# Shaping a nanobody against a DUF2203 protein

Our target is a DUF2203 domain-containing protein from Actinomycetota.

Target sequence: MGRIFTVEEARALMPALLERADEFVSLRGDLAELVRDLREHGVSESGGLPEAKAFEARLDEILGWFEAHGIEIKGVAPLLVDFPSVLDGVSVRLCWLEGDRDLAWYHREDLGFAGRRPLRRA

Starting nanobody, numbered sequentially along the chain: QVQLVESGGGLVQAGGSLRLSCAASGSIRFANAMGWYRQAPGKQRELVAAIFIGDLIIYADSVKGRFTLSRDNAKNTVYLQMNSLKPEDTAVYYCNVLDRGDYWGQGTQVTVSS

The predicted pose of the binder on its target:
Amino acid sequence: MGRIFTVEEARALMPALLERADEFVSLRGDLAELVRDLREHGVSESGGLPEAKAFEARLDEILGWFEAHGIEIKGVAPLLVDFPSVLDGVSVRLCWLEGDRDLAWYHREDLGFAGRRPLRRA
Amino acid sequence: QVQLVESGGGLVQAGGSLRLSCAASGSIRFANAMGWYRQAPGKQRELVAAIFIGDLIIYADSVKGRFTLSRDNAKNTVYLQMNSLKPEDTAVYYCNVLDRGDYWGQGTQVTVSS
């Protein structure tokens, strides 16, 4: 059984999450440009396969931070993560999508992202 | 820990097709960064195709247009569809995690006869 967060615990992690998400998005863009250039032109000003593997390794390290804290990774392009939680006795996911300014959404575990609803103000 | 299991190799005539599978266990991080390599007798292991985070894919020039890499994240599996096979494609094919370490399995033999 994985970690269960209160809303307060999940919100306490948001500054660290946002910092890592910013780095993730930047590195993902660098990797996308490098890989596209290698595929289309055989060369890139940013390097070759070793550099692509290095970018990938750094991206993987960032994803490891989410896993180490019990945060579920649901997507990486765009970045989508869930904090397992319980609200009013119901198993939910407090969800953050790339571009969100804070942790403002949840969905029932059994509904996925399609069931996304706003969290009420504390 | 990541475990990699290659399958799908075999003997096929030139012009034929094979589909290789690479199943990974362990964290999803290792499954997001996988590649296929091949090694013919007396030669160094070479990259055939690689898939990166976000499903960004590259191919070796020698296989472009003939091989297609795809991923099933639910099964933590990467597939290499090999069409229009040539005798030069004969090799042991290995999958590997691209971002860290040397996680090499036994590989799967592909033999293309003329």

Every structure and outcome here is a computed prediction, and none has been checked in the laboratory.

## Candidate 1

We begin with F52→S + I58→P + D99→S, which is expected to hurt badly compared with the starting design, our first reference. There, binder F52 rests against target L31, V35, A52 and E56, while binder I58 meets target V35 and R39. The candidate cannot be placed reliably. Losing the ring or putting proline into CDR2 could be responsible, but we cannot separate the mutations.

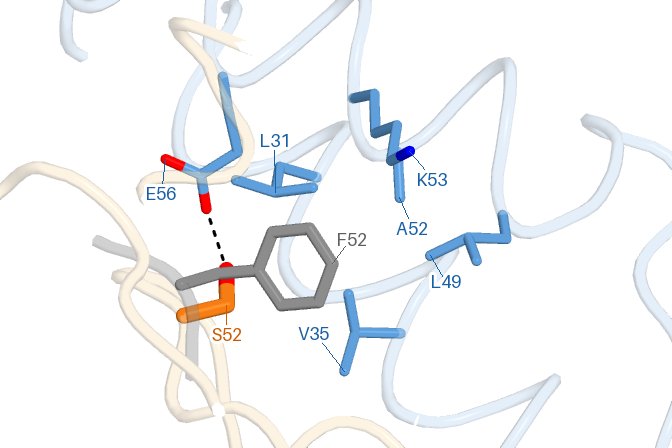
F52→S near target L31, V35, A52 and E56, with the old side chain gray, the new one orange and target residues blue. These views use one predicted model apiece and draw its polar contacts as dashes; only those that persist from model to model count as bonds in the text.

## Candidate 2

A33→P + I53→V + D99→F is also expected to hurt severely. In the reference, all three positions touch target E56, and afterward no dependable binding arrangement emerges. Proline may distort CDR1, and valine may be too short to replace isoleucine.

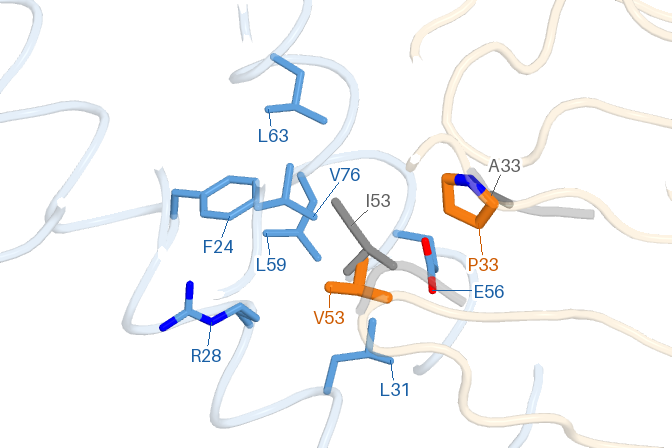
I53→V and A33→P near target F24, E56, L59 and V76.

## Candidate 3

With I53→F + I57→A, we again expect the change to hurt greatly. Binder I53 sits against the hydrophobic target residues F24, L59 and V76, whereas binder I57 hardly reaches the target. A rigid ring might fit poorly at 53, though without a trustworthy complex that remains a guess.

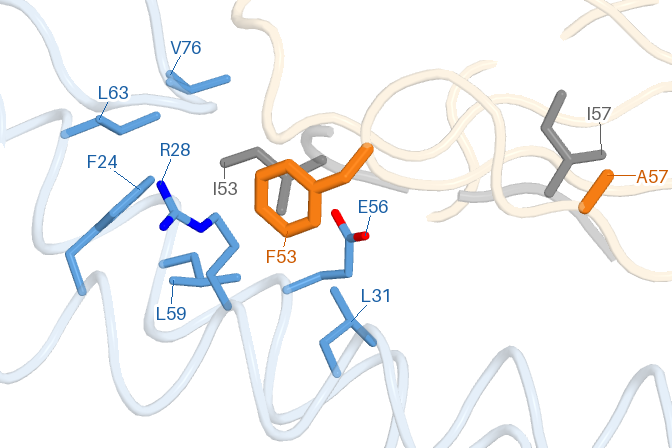
I53→F and I57→A with target F24, L59, L63 and V76.

## Candidate 4

Now take I53→A alone: it is expected to hurt sharply. Binder I53 hydrogen-bonds to target E56 through its backbone, which alanine could also do, yet the nanobody no longer finds a convincing position. We can infer that the side chain's hydrophobic bulk matters.

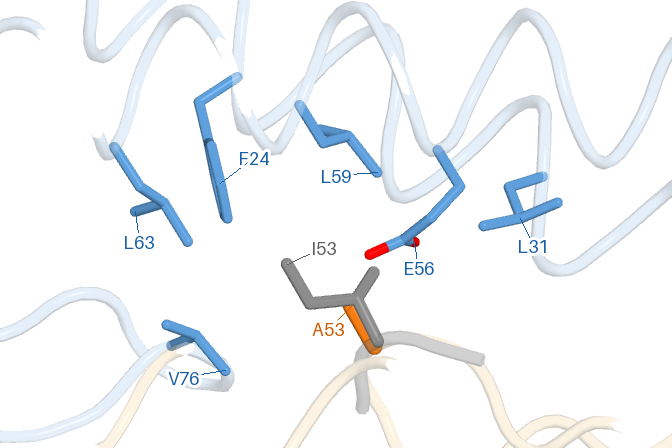
I53→A among target F24, E56, L59 and V76.

## Candidate 5

F52→Y + I53→G + R100→K should hurt heavily too. Binder R100 has no stable partner in the reference, so suspicion falls on CDR2. Tyrosine adds a hydroxyl near a largely nonpolar patch, and glycine removes even more than alanine did. The modelled complex is too uncertain to tell us more.

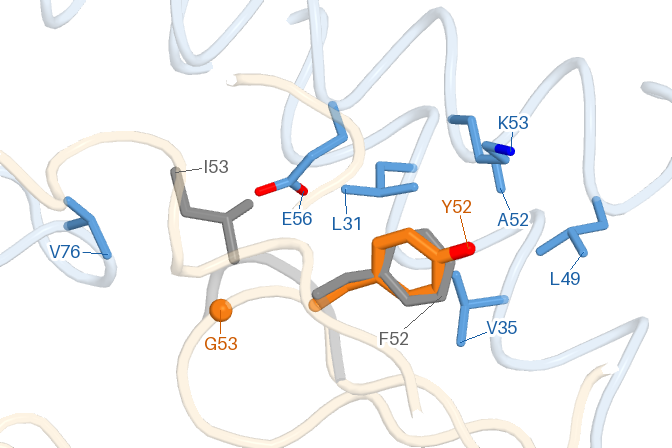
F52→Y and I53→G, overlaid on the reference pose, near target L31, V35, E56 and V76.

## Candidate 6

Next comes R29→H + A33→G, which is expected to help greatly. Binder R29 forms salt bridges with target D60 and E67. Histidine gives these up, but hydrogen-bonds to target E67, stays against L63 and reaches I73. At binder position 33, packing against target E56 gives way to a backbone hydrogen bond.

Nearby, binder F30 gains contact with target K74. The smaller residues may let CDR1 settle more comfortably, although neither can take sole credit. We carry both forward as the new reference.

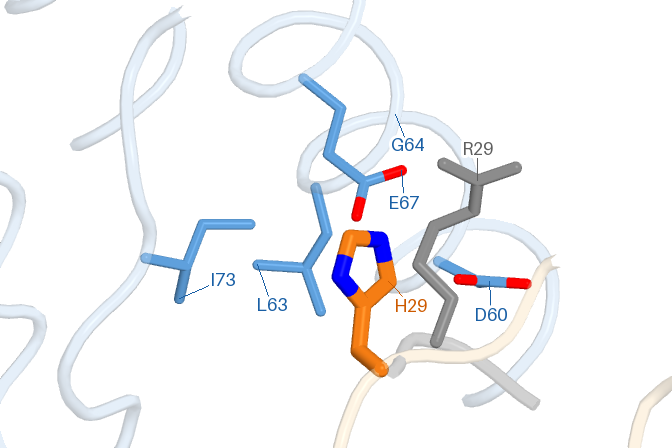
R29→H beside target D60, L63, E67 and I73.

## Candidate 7

F30→I is expected to hurt substantially. The binder's phenylalanine lies across a target strand, at I73, K74 and G75, while isoleucine only grazes K74. The hydrogen bond from binder N32 to target D60 also disappears. In this reference, the broad ring seems to help steady CDR1.

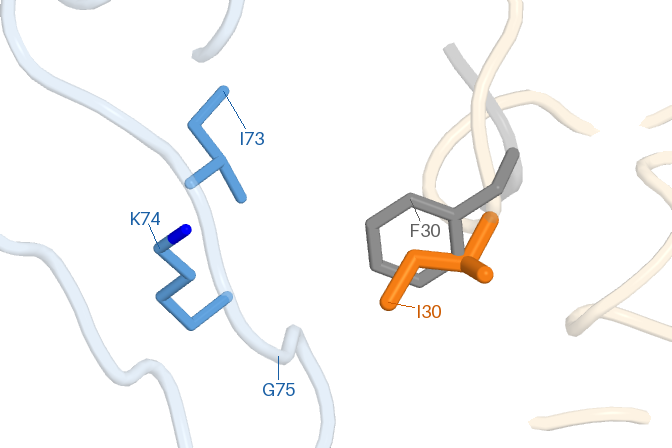
F30→I against target I73, K74 and G75.

## Candidate 8

What about I57→S + L98→E? We expect it to hurt a great deal. The original residues only brush target R39 and K53, respectively, yet the candidate has no reliable placement. Those light contacts do not explain so large a loss.

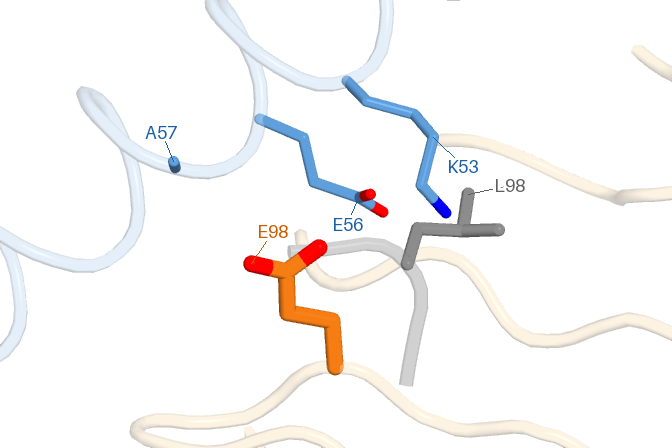
L98→E near target K53, E56 and A57.

## Candidate 9

F30→Y + F52→I + R100→Y is expected to hurt severely. It alters three of the reference's supports: the ring on the target strand, the ring against target L31 and V35, and a salt bridge that binder R100 now makes with target D60. No credible complex remains to show which matters most.

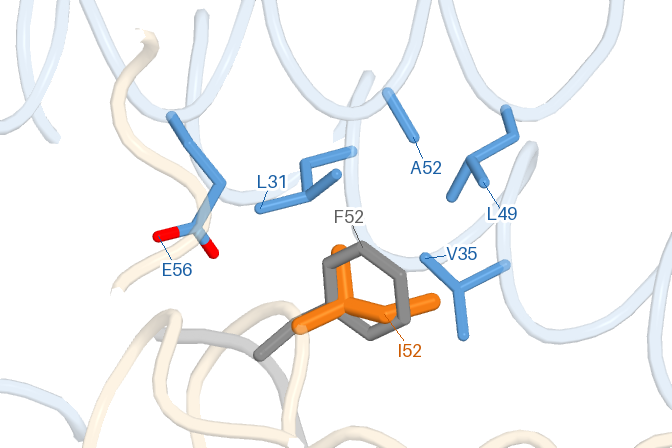
F52→I, overlaid on the reference pose, near target L31, V35, L49 and A52.

## Candidate 10

H29→R + N32→S + G33→A should hurt markedly. Arginine recovers its salt bridges to target D60 and E67, and alanine keeps the backbone bond to target E56. However, serine loses asparagine's hydrogen bond to target D60, and binder F30 slips off target I73. The fit of the whole loop appears to count for more than the added charge pairs.

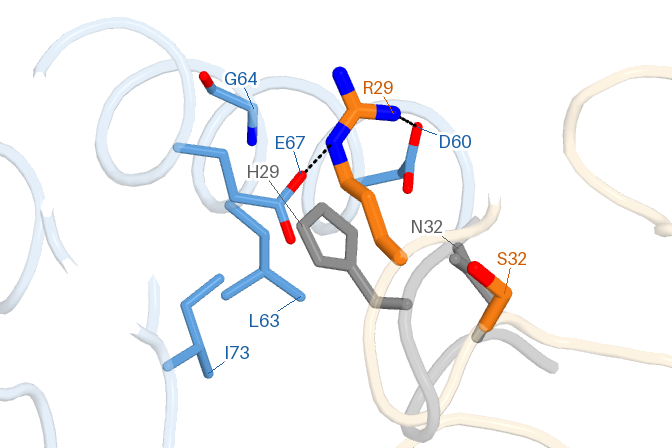
H29→R and N32→S near target D60, L63, E67 and I73.

## Candidate 11

On its own, D99→S is expected to help. The binder's aspartate sits close to target D60, putting two negative charges together. Serine keeps the contacts with target E56, A57 and D60 while presumably relieving that repulsion, and binder H29 gains a hydrogen bond to D60. This becomes our reference. Notice that the same mutation was part of candidate 1: a poor combination can contain a useful change.

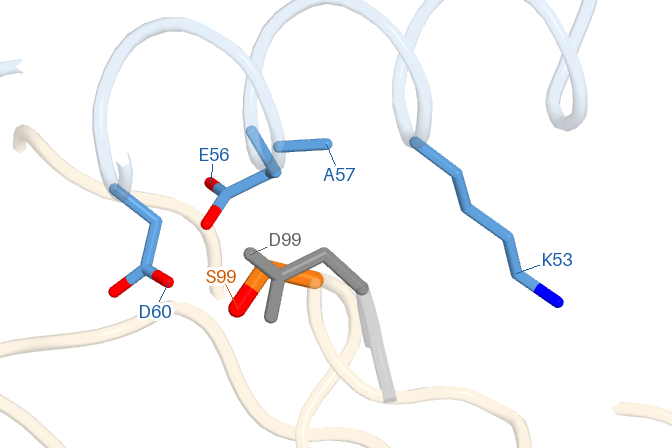
D99→S beside target E56, A57 and D60.

## Candidate 12

We return to F30→I, and this time expect little difference. Isoleucine packs against target K74 but lacks the ring's contacts with I73 and G75. No other contacts are lost, so perhaps binder S99 makes the interface more forgiving. We keep F30.

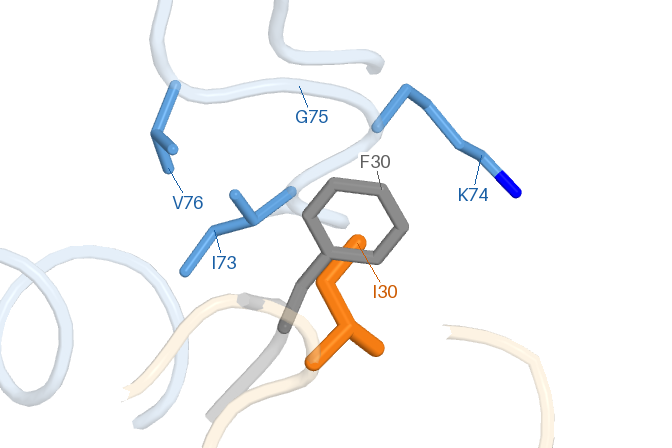
F30→I beside target I73, K74, G75 and V76.

## Candidate 13

L56→E is predicted to be roughly neutral. The binder's new glutamate retains leucine's contacts with target A32, V35 and R36, and adds salt bridges to R36 and R39. The cost of drawing charges out of water may offset that gain. The reference stands.

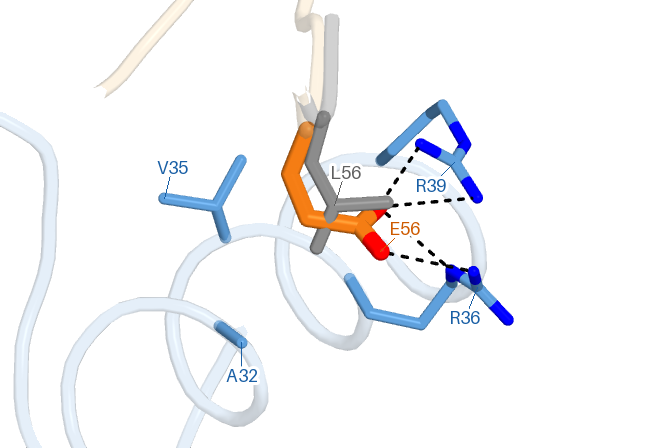
L56→E near target A32, V35, R36 and R39.

## Candidate 14

Together, H29→F + L98→F + S99→D are expected to hurt. Phenylalanine at 29 cannot make histidine's hydrogen bonds to target D60 and E67, and finds no lasting contact. Aspartate brings negative charge back beside target D60. Both are plausible causes, while binder F98 touches the same target residues as leucine, K53 and E56.

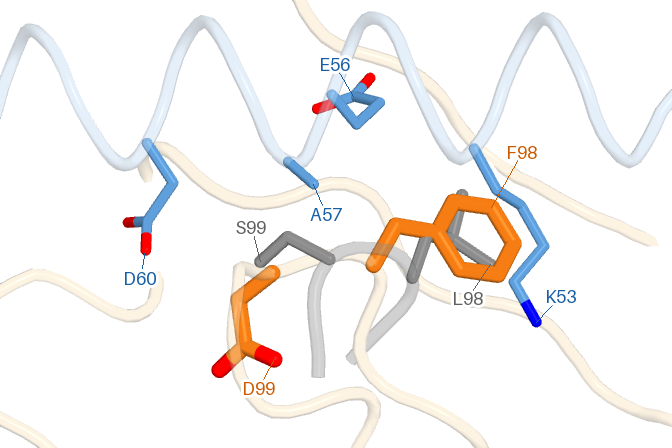
S99→D and L98→F near target K53, E56 and D60.

## Candidate 15

For I53→M + I58→M, we expect essentially no change. Binder M53 preserves the backbone bond to target E56 and the contacts with L59 and V76, while reaching F24 and L63. Binder M58 touches target L38 as well as R39. A flexible hydrophobic chain seems an acceptable substitute at both positions, but neither mutation is kept.

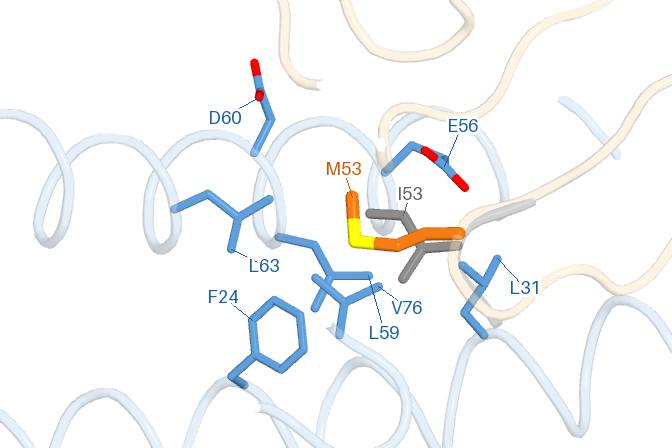
I53→M among target F24, L59, L63 and V76.

## Candidate 16

A31→G + L56→E + I57→F is expected to help. Binder E56 again pairs with target R36 and R39. Where binder I57 only skimmed R39, F57 now lies against it and adds a backbone hydrogen bond. Binder G31, meanwhile, largely lets go of target V76.

Since the glutamate alone was neutral, the gain probably needs at least one of its companions, perhaps through fuller engagement of target R39. All three enter the reference.

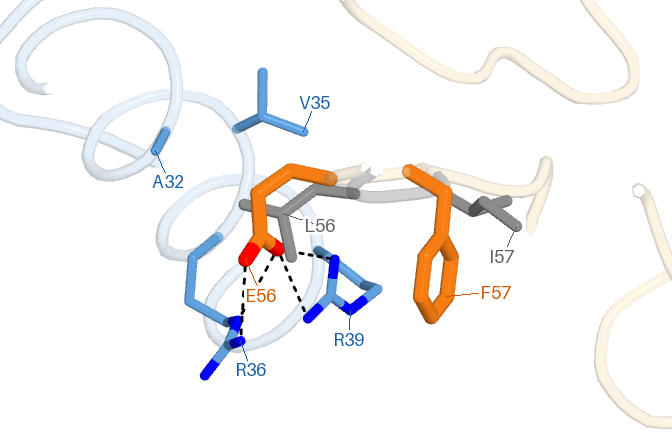
L56→E and I57→F beside target V35, R36 and R39.

## Candidate 17

We expect H29→R + I53→F + E56→L to hurt. Leucine forfeits the salt bridges to target R36 and R39, and binder F57 stops packing against R39. Binder R29 regains salt bridges to target D60 and E67, while binder F53 keeps isoleucine's contacts and adds target L63. So a ring can be accommodated at 53 here, and the loss may lie around the target's arginines, though no mutation is isolated. The reference is unchanged.

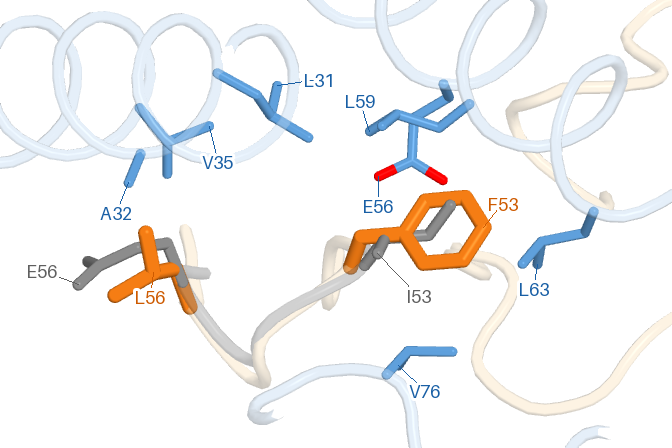
Binder I53→F and E56→L near target A32, V35, L59, L63 and V76.

## What this target wants

The best design is candidate 16, which carries R29→H + A31→G + A33→G + L56→E + I57→F + D99→S. It is predicted to be far better than the start, with a confidently modelled interface.

Final sequence: QVQLVESGGGLVQAGGSLRLSCAASGSIHFGNGMGWYRQAPGKQRELVAAIFIGDEFIYADSVKGRFTLSRDNAKNTVYLQMNSLKPEDTAVYYCNVLSRGDYWGQGTQVTVSS

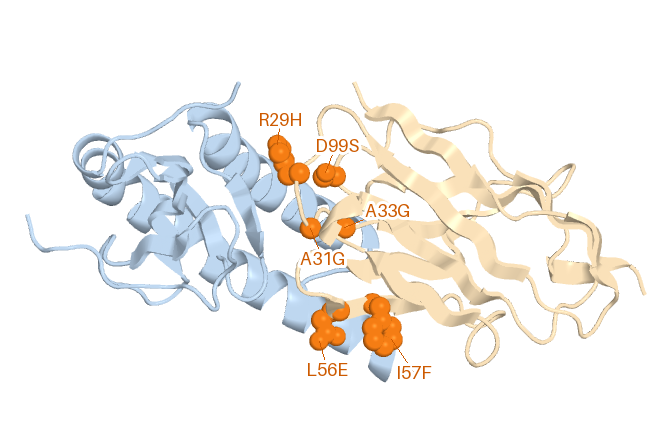
The final complex, with the target pale blue, the binder pale orange and side chains that differ from the start as orange spheres.

The predictions favor a hydrophobic center in CDR2: phenylalanine at binder position 52 against target L31 and V35, and isoleucine, or possibly methionine, at 53 against target L59 and V76. Beside it, they favor binder E56 and F57 engaging target R36 and R39, a pairing seen together with glycine at 31.

Along the target's acidic helix, they favor well-placed hydrogen bonds: binder H29 to target D60 and E67, binder N32 to target D60, and the backbone of binder G33 to target E56. In CDR3, small neutral S99 and positive R100 suit target D60. Binder F30 covers the neighboring target strand, although its importance depends on the rest of the design.

They argue against shrinking position 53 to alanine or placing a negative charge at 99, and every combination that replaces F52 or H29 fares worse. Extra salt bridges alone do not ensure a better predicted binder; the surrounding loop apparently has to fit as well.